The target is the transcription negative regulator ChrR from an unclassified Candidatus Rokubacteria bacterium, and the binder is an antibody Fv, with each chain numbered sequentially from its first residue.

Target: MTTPRSLFVDVASRPWQERRPGIHWKVLWEEGDRRAVLMRYAPGASIPRHRHLGDEQIFVLEGSVTDDTGTCTRGNYARRPPGCVHSVVSHDGALVLALMTGGTEPVETVAHGARDG

Starting binder, VH and VL: VH: QVQLVQSGAEVKKPGASVKVSCKASGYTFTLYAISWVRQAPGQGLEWMGWISAGSGKTNYAQKLQGRVTMTTDTSTSTAYMELRSLRSDDTAVYYCARYGNDFDYYFDLWGRGTLVTVSS VL: DIQMTQSPSSVSASVGDRVTITCRASQGIETDLAWYQQKPGKAPKLLIYAASILQSGVPSRFSGSGSGTDFTLTISSLQPEDFATYYCQQYVNTSSTFGGGTKVEIK

Predicted structure:
Amino acid sequence: MTTPRSLFVDVASRPWQERRPGIHWKVLWEEGDRRAVLMRYAPGASIPRHRHLGDEQIFVLEGSVTDDTGTCTRGNYARRPPGCVHSVVSHDGALVLALMTGGTEPVETVAHGARDG
Amino acid sequence: QVQLVQSGAEVKKPGASVKVSCKASGYTFTLYAISWVRQAPGQGLEWMGWISAGSGKTNYAQKLQGRVTMTTDTSTSTAYMELRSLRSDDTAVYYCARYGNDFDYYFDLWGRGTLVTVSS
Amino acid sequence: DIQMTQSPSSVSASVGDRVTITCRASQGIETDLAWYQQKPGKAPKLLIYAASILQSGVPSRFSGSGSGTDFTLTISSLQPEDFATYYCQQYVNTSSTFGGGTKVEIK
């Protein structure tokens, strides 16, 4: 096995991919179940309730993101430990660096009423 | 190449069981859930349940609760669906399908289907 | 469960026609709706997700619209390869519910 080397990424050259309505991301690197992504939230964009199977760490570069327990604003950090269940909304939009291990899985307990607008 | 490859067609008698396999390749299996969807001849699509490849957690359609078991083998990137106590109205094509992302439950990747025929 | 009512059950059309298929949910699903195309003997193929977003590789003659309870799939100029059955699917939760299908047949 060769000696590991630094990975340098030209973020501007990576394409934005739509993840869901109002949410785009760029994959900076991916190896097995580990990923680093840059996420862009349009104002009002949201991610439904879900459970993390591994760690998710975020750093907010612009704007803010809000879950059930608080808001993470520009220049601040949040961690979602394994087993964490949450939904996320960005009321005014956001740019977020996310470092993830493992995937997510559905949480069904509140889905019916929570999505009626 | 990202794909789901299913086991071949099966012919069963009423009261027997069937176990269909779904081998994933070209993506990280443990990041996604696999759903099973069946289609009786000339009919529409019926969701059967899902399994998280990362945790093994399952959720089954209420109609099938007690008769279906879904499992995975992460070492071979394979999902399995077993349906027990087969009836003639279980005759259908059984599909495995992957969700399109971590948060939205549409299916961007489907296996080709496995025909299961239940007849005396 | 959220019931999905799809109409019409079939439509006869000619190459070049504009075809419109509708899907109604029994309760609000925002934009959590997908459209699939299925040809005989084949697995369904994703066309549209989030009510209006085309899956990569899907021709631009397909479009989707709607939110809440009423959704539409439109084929702007029907091509020979578009004769198939089309299904909508709500995905508000993982217990997916599909519409009954719309068969698009050659006239």

Everything below is computed rather than measured: a model predicted the structures, and each mutation's effect was estimated by comparing how the model scored the interfaces.

The first mutant combined Y99L, D104N and Y105W in CDR-H3 of VH with V92F in CDR-L3 of VL. In the starting design, VH Y99 had no steady contact with the target. VH D104 formed a salt bridge with target R20, VH Y105 packed against target P106, and VL V92 lay against target R115, with a backbone hydrogen bond to it. Taken together, the Y99L/D104N/Y105W/V92F mutations were predicted to make the antibody bind the target more tightly, so this mutant became the parent for the next round. The whole pose shifted. VH W105 now covered target P48, H50, E105 and P106, while the side chain of VH N104 hydrogen-bonded to R20 and to the backbone of R19. VH L99 only grazed P106, and VL F92 lost R115 altogether. The larger aromatic surface of tryptophan probably helped, but four mutations arrived together and none can be credited alone.

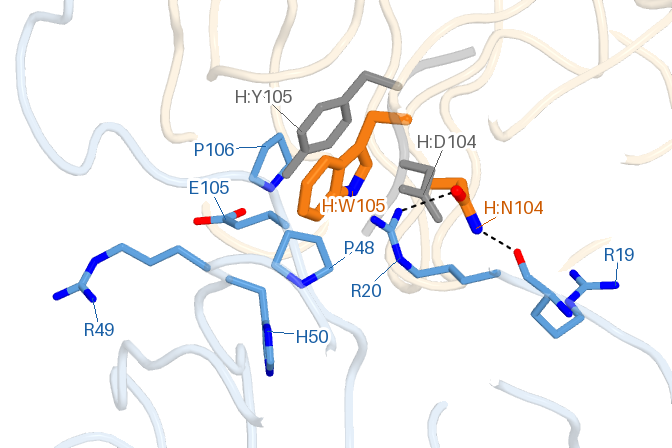
Close-up of VH Y105W and D104N near target residues R19, R20, P48, H50, E105 and P106, with the old side chains in gray, the new ones in orange and the target's residues in blue. The close-ups each come from a single predicted structure, whose polar contacts are dashed; the text counts only contacts that most of the models share.

Next came Q27F in CDR-L1 of VL. In the parent, VL Q27 had no steady contact with the target. For the Q27F mutant, the interface was predicted to bind no differently, and the parent stayed in place. The new phenylalanine brushed target H112 and A114 without settling against either. Elsewhere, VH Y106 picked up a hydrogen bond to target R19. A hydrophobic ring with so little to cover would be expected to add little.

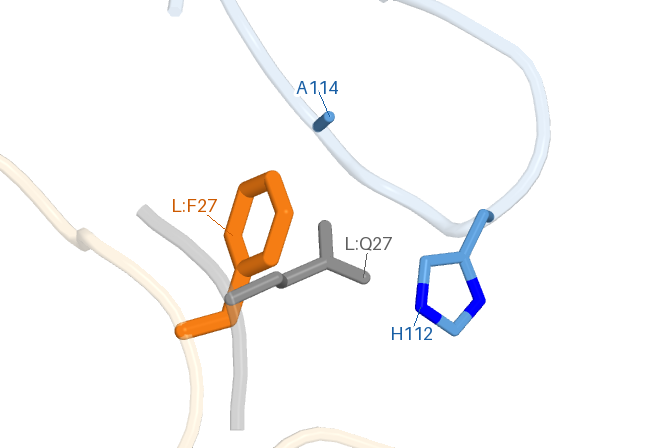
Close-up of VL Q27F beside target residues H112 and A114.

The following mutant paired N101E with D102N, neighbors in CDR-H3 of VH. Parent N101 made only light contact with target W25, R35 and T104. Parent D102 formed a salt bridge with target R19 and packed against R19 and W25. With the N101E/D102N mutations, the antibody was predicted to bind the target less strongly, and the parent was kept. VH E101 did gain a salt bridge with R35, but VH N102, though still against W25 and now hydrogen-bonded to R35, no longer paired with R19. Asparagine carries no charge to offer an arginine, which may be why the exchange was a poor one, although the two mutations were not tested apart.

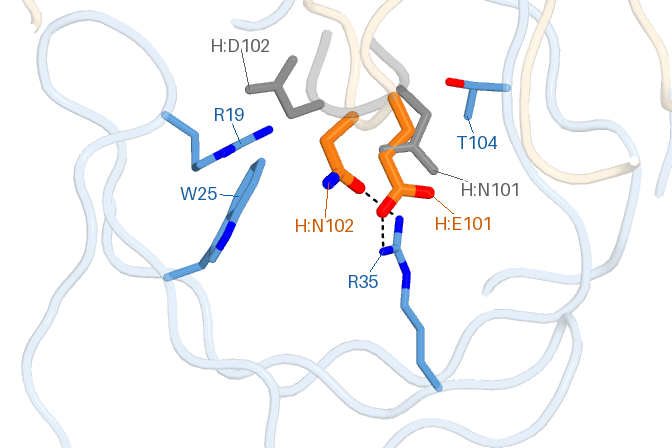
Close-up of VH D102N and N101E near target residues R19, W25, R35 and T104.

N104D, again in CDR-H3 of VH, was tried by itself. The parent's N104 used its side chain to hydrogen-bond with target R20 and with the backbone of R19. Taken alone, the N104D mutation was predicted to make binding probably weaker, with some doubt about the call, and the parent was retained. VH D104 formed a salt bridge with R20 but lost the link to the R19 backbone. Nearby, VH F103 lost its backbone hydrogen bond to R20, and VH W105 drew away from P48. One likely reading is that the charge pair did not make up for the hydrogen bonds lost.

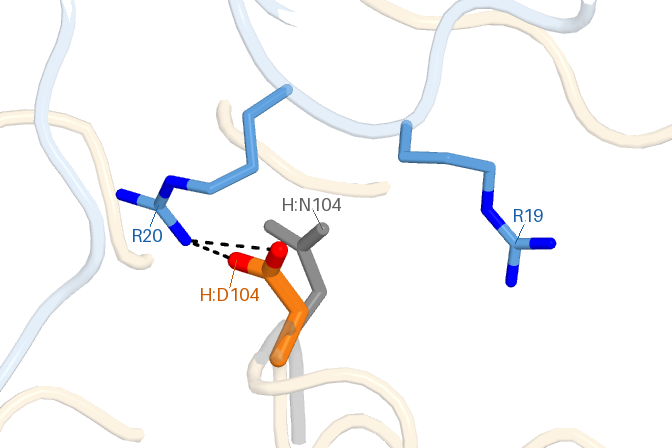
Close-up of VH N104D near target residues R19 and R20.

S55Y moved attention to CDR-H2 of VH, where the parent's S55 merely touched target E105. For the S55Y mutant, the interface was predicted to bind better, and it became the new parent. VH Y55 packed against target L53, P82 and G83, and its side chain hydrogen-bonded to the backbone of P82 and G83. VH Y32 gained a hydrogen bond to target D33, and VH N101 now engaged R35, while VH S52 lost its hydrogen bond to E105. This was a single mutation, so the gain belongs to it, most likely because a large aromatic ring covers nonpolar surface that serine cannot reach.

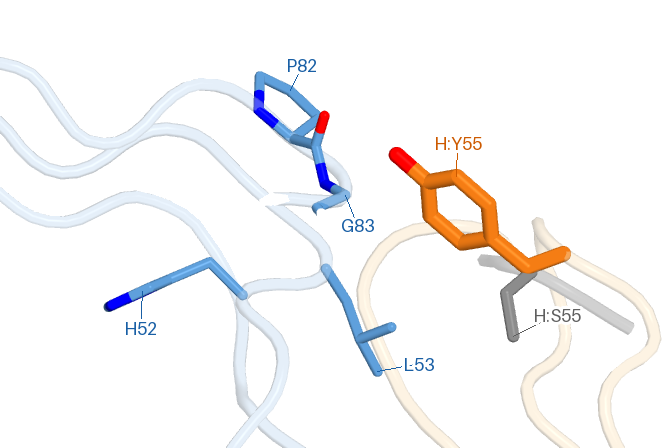
Close-up of VH S55Y near target residues H52, L53, P82 and G83, with the old binder laid onto the new pose.

The next mutant carried T30S, Y55F and N104F in VH, plus D32S in CDR-L1 of VL. In the parent, VH T30 grazed target L53, VH Y55 and N104 made the contacts already described, and VL D32 formed a salt bridge with target R20. With T30S/Y55F/N104F/D32S in place, the antibody was predicted to bind the target less strongly, and the parent stood. VH F55 kept its packing on L53, P82 and G83 but lost the hydrogen bonds. VH F104 lay against R19 and R20 without any hydrogen bond, VH S30 still only grazed L53, and VL S32 hardly met R20. VL E30 took over a salt bridge with R20, which did not rescue the mutant. Fewer polar partners for the two arginines is a plausible cause, but the four mutations cannot be separated here.

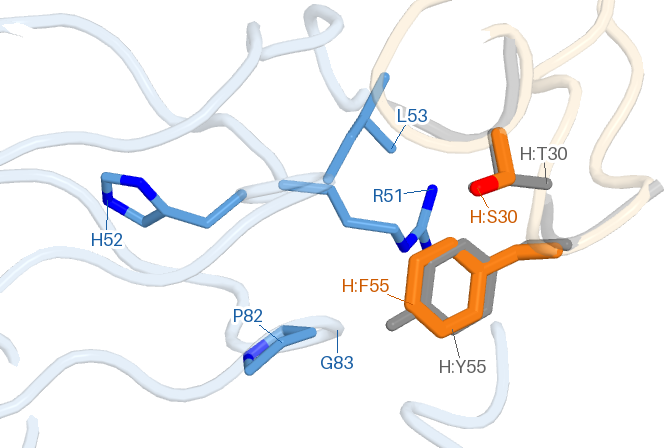
Close-up of VH Y55F and T30S near target residues R51, H52, L53, P82 and G83.

S52R, in CDR-H2 of VH, replaced a small side chain that lightly touched target L53 and E105. Taken alone, the S52R mutation was predicted to leave the antibody binding as tightly as the parent, which was kept. VH R52 formed a salt bridge with E105, as did VH K57, and VH N101 gained backbone hydrogen bonds to T104. In exchange, VH T28 lost its hydrogen bonds to D33 and VH L31 came away from T101. The new charge pairing was probably offset by those losses.

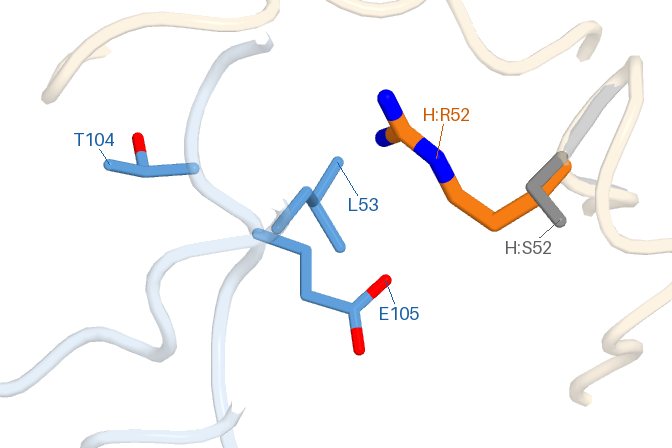
Close-up of VH S52R near target residues L53, T104 and E105, with the old binder laid onto the new pose.

T30Y, in CDR-H1 of VH, changed a threonine that only skimmed target L53. For the T30Y mutant, the interface was predicted to bind no differently, and the parent remained. VH Y30 made the same slight contact with L53 as the threonine had. Extra size seems to bring little at a position where the added ring finds no new target surface.

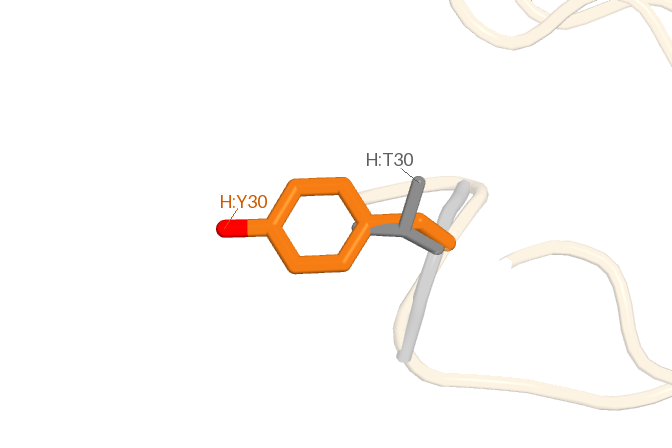
Close-up of VH T30Y, with no target residue close enough to be drawn.

Another four-part mutant joined Y27I, Y55S and G100N in VH with Y49D in the VL framework. In the parent, VH Y27 lightly touched target D33, VH G100 lightly touched T104, and VH Y55 packed on L53, P82 and G83 with its two backbone hydrogen bonds. VL Y49 packed on target R19 and hydrogen-bonded to it. With Y27I/Y55S/G100N/Y49D, the antibody was predicted to bind less strongly, and the parent held. VH S55 fell back to a light touch on E105, leaving the L53 patch uncovered. VL D49 formed a salt bridge with R19, while VH I27 and N100 made contacts as slight as before. Losing the aromatic ring at VH 55 fits the earlier gain from adding it, though the other three mutations may have contributed.

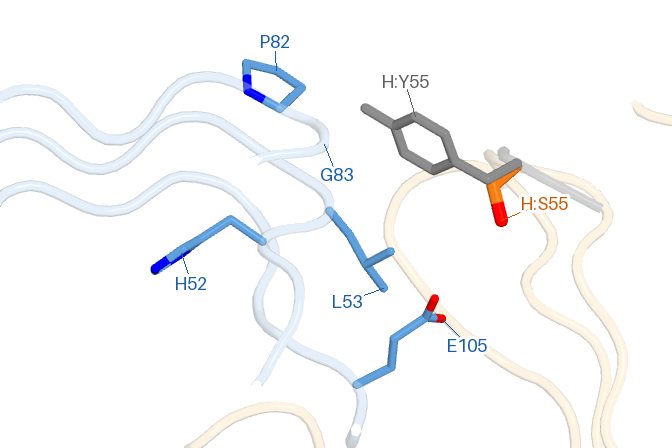
Close-up of VH Y55S near target residues H52, L53, P82, G83 and E105.

S52A and N101Q were then combined in VH. Parent S52 had only light contacts with target L53 and E105, whereas N101 packed on target R35 and hydrogen-bonded to it through both side chain and backbone. Taken together, the S52A/N101Q mutations were predicted to leave the antibody binding as tightly as the parent, which was retained. VH A52 made the same light contacts. VH Q101 kept the backbone hydrogen bond to R35, lost the one from its side chain, and packed on G103 instead. The surviving backbone bond may explain why so little changed.

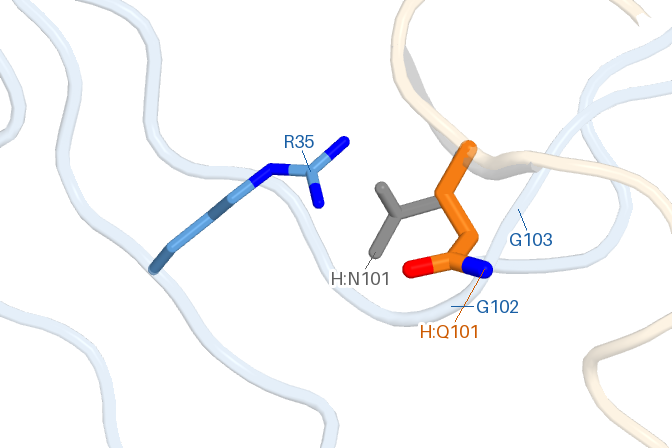
Close-up of VH N101Q near target residues R35, G102 and G103.

A33P, in CDR-H1 of VH, altered an alanine that lightly touched target L53 and E105. For the A33P mutant, the interface was predicted to bind no differently, and the parent was not replaced. VH P33 packed more firmly on both residues, and VH S52 gained a hydrogen bond to E105. These contacts look slightly richer, and they do not explain why no benefit appeared.

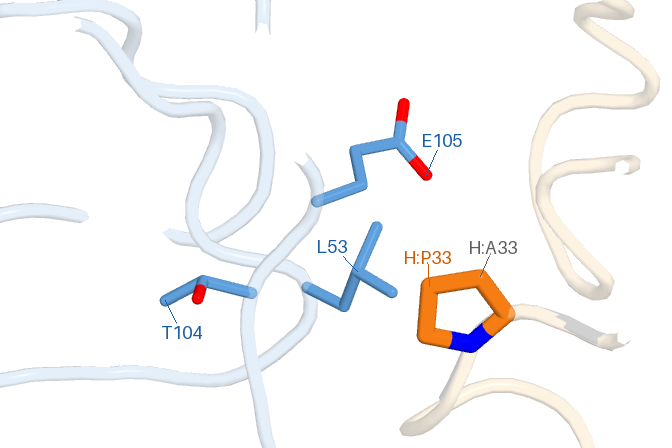
Close-up of VH A33P near target residues L53, T104 and E105.

The next mutant brought together G100R, D102F and W105P in CDR-H3 of VH with D32S in VL. In the parent, VH G100 lightly touched target T104, VH D102 paired with R19 and packed on W25, and VL D32 paired with R20. VH W105 packed on P48, H50, E105 and P106 and hydrogen-bonded to T104. With G100R/D102F/W105P/D32S, the antibody was predicted to bind the target far less strongly, and the parent was kept. The model could not place this mutant with confidence, so its new contacts cannot be read. Removing two acids that faced arginines, along with the large tryptophan, is a reasonable suspect, but the blame cannot be divided.

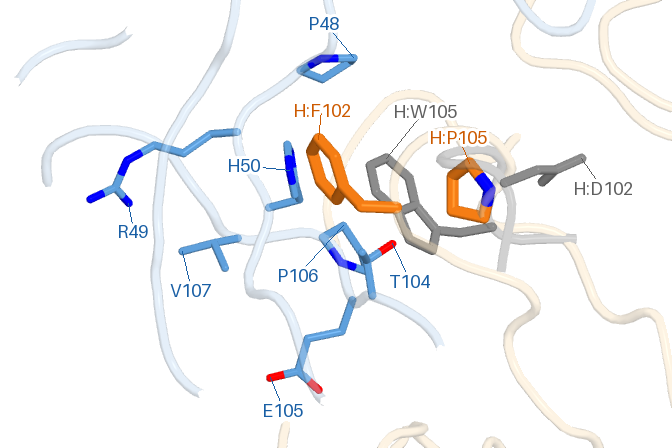
Close-up of VH D102F and W105P near target residues P48, H50, T104, E105 and P106, with the mutant laid onto the earlier design's pose.

L99E and D102M came as a pair in CDR-H3 of VH. Parent L99 barely reached target P106, while D102 held its salt bridge with R19 and its packing on W25. Taken together, the L99E/D102M mutations were predicted to make the antibody bind far less tightly, and the parent stayed. VH M102 packed on target M100, G103 and T104 and made a backbone hydrogen bond to T104, but left R19 unpaired. VH E99 touched T104, E105 and P106 only lightly. VH N101 lost its packing and backbone hydrogen bond at R35, and VH F103 left H52. Methionine cannot replace the charge that aspartate offered R19, which may account for much of the drop.

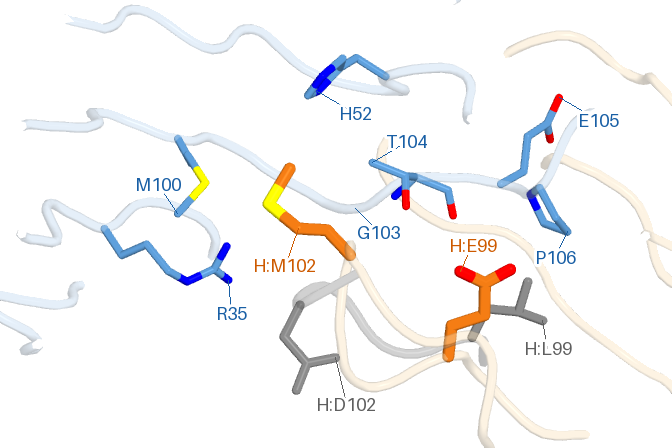
Close-up of VH D102M and L99E near target residues R35, M100, G103, T104, E105 and P106.

W50V and Y55F were both in CDR-H2 of VH. Parent W50 packed on target E105 and P106, and Y55 packed on L53, P82 and G83 while hydrogen-bonding to the backbone of the last two. For the W50V/Y55F mutant, the interface was predicted to bind better, and it became the parent. VH V50 had no steady contact with the target, and VH F55 kept the packing but not the hydrogen bonds. On paper contacts were lost, so they do not explain the gain, and the two mutations were not separated.

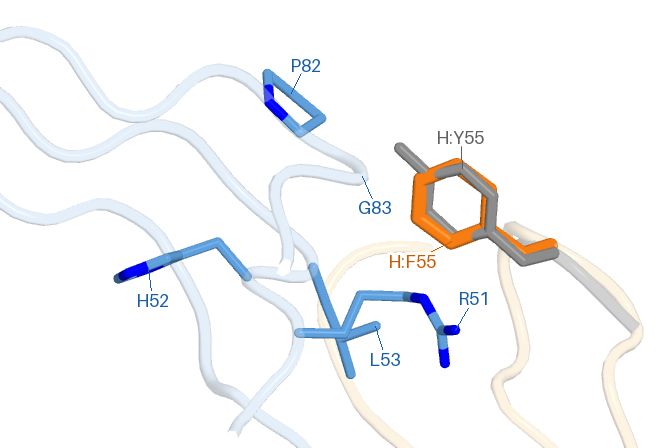
Close-up of VH Y55F near target residues R51, H52, L53, P82 and G83.

The next mutant held T28V, F55L and D102Q in VH with T94E in CDR-L3 of VL. In the parent, VH T28 hydrogen-bonded to target D33 through side chain and backbone, VH F55 covered L53, P82 and G83, and VH D102 paired with R19. VL T94 packed on P106, V107 and E108 and hydrogen-bonded to E108. With T28V/F55L/D102Q/T94E, the antibody was predicted to bind less strongly, and the parent was kept. VH L55 packed on R51 instead of the L53 patch. VH Q102 turned to M100, G102 and T104, VH V28 kept only the backbone hydrogen bond, and VH N101 lost R35. VL E94 placed a negative charge close to that of E108. Losing the charge pair with R19 is one likely contributor among several.

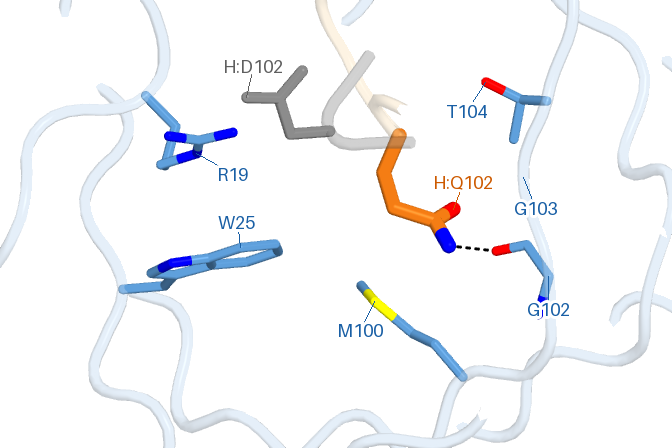
Close-up of VH D102Q near target residues R19, W25, M100, G102, G103 and T104.

That was the last trial, so the best design overall is the W50V/Y55F mutant, predicted to bind far more strongly than the start. Relative to that start it carries W50V, S55F, Y99L, D104N and Y105W in VH, and V92F in VL.

Final binder, VH and VL: VH: QVQLVQSGAEVKKPGASVKVSCKASGYTFTLYAISWVRQAPGQGLEWMGVISAGFGKTNYAQKLQGRVTMTTDTSTSTAYMELRSLRSDDTAVYYCARLGNDFNWYFDLWGRGTLVTVSS VL: DIQMTQSPSSVSASVGDRVTITCRASQGIETDLAWYQQKPGKAPKLLIYAASILQSGVPSRFSGSGSGTDFTLTISSLQPEDFATYYCQQYFNTSSTFGGGTKVEIK

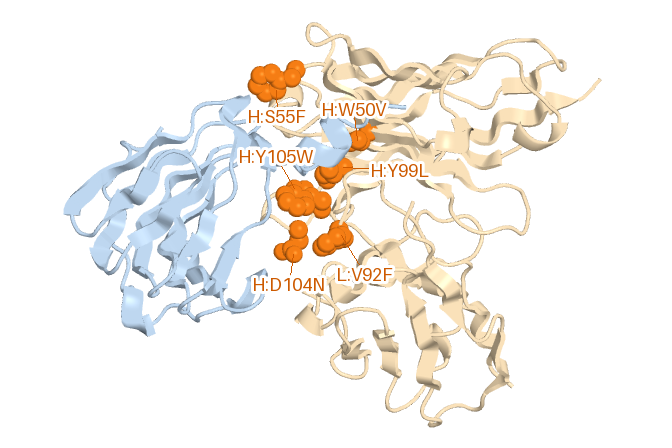
The whole final complex, with the target in pale blue, the binder in pale orange and the side chains that differ from the start shown as orange spheres.

What this target seems to want is a binder that answers its arginines with acids and polar groups and covers its nonpolar patches with aromatic rings. At VH 102, the predictions favor aspartate, which pairs with R19: asparagine, phenylalanine, methionine and glutamine all appeared in weaker mutants, though always alongside other mutations. At VH 104, asparagine is favored over aspartate, with some doubt, and phenylalanine appeared only in a weaker combination. VL D32 pairs with R20, and both mutants that replaced it with serine fared worse, again in company.

At VH 55, the predictions favor an aromatic side chain against L53, P82 and G83. Tyrosine clearly beat serine on its own, and phenylalanine sits in the best design, while serine and leucine later turned up in weaker combinations. At VH 105, tryptophan is the side chain to keep, covering P48, H50, E105 and P106, although its own share of the first gain was never isolated.

Other positions look forgiving. VH 30, 33 and 52 and VL 27 accepted changes with little predicted effect, and even a new salt bridge from VH 52 to E105 brought no gain. VH 50 apparently does not need its tryptophan. The main things to avoid are uncharged replacements for the acids facing R19 and R20, small side chains at VH 55, and judging a mutation by its count of new contacts alone.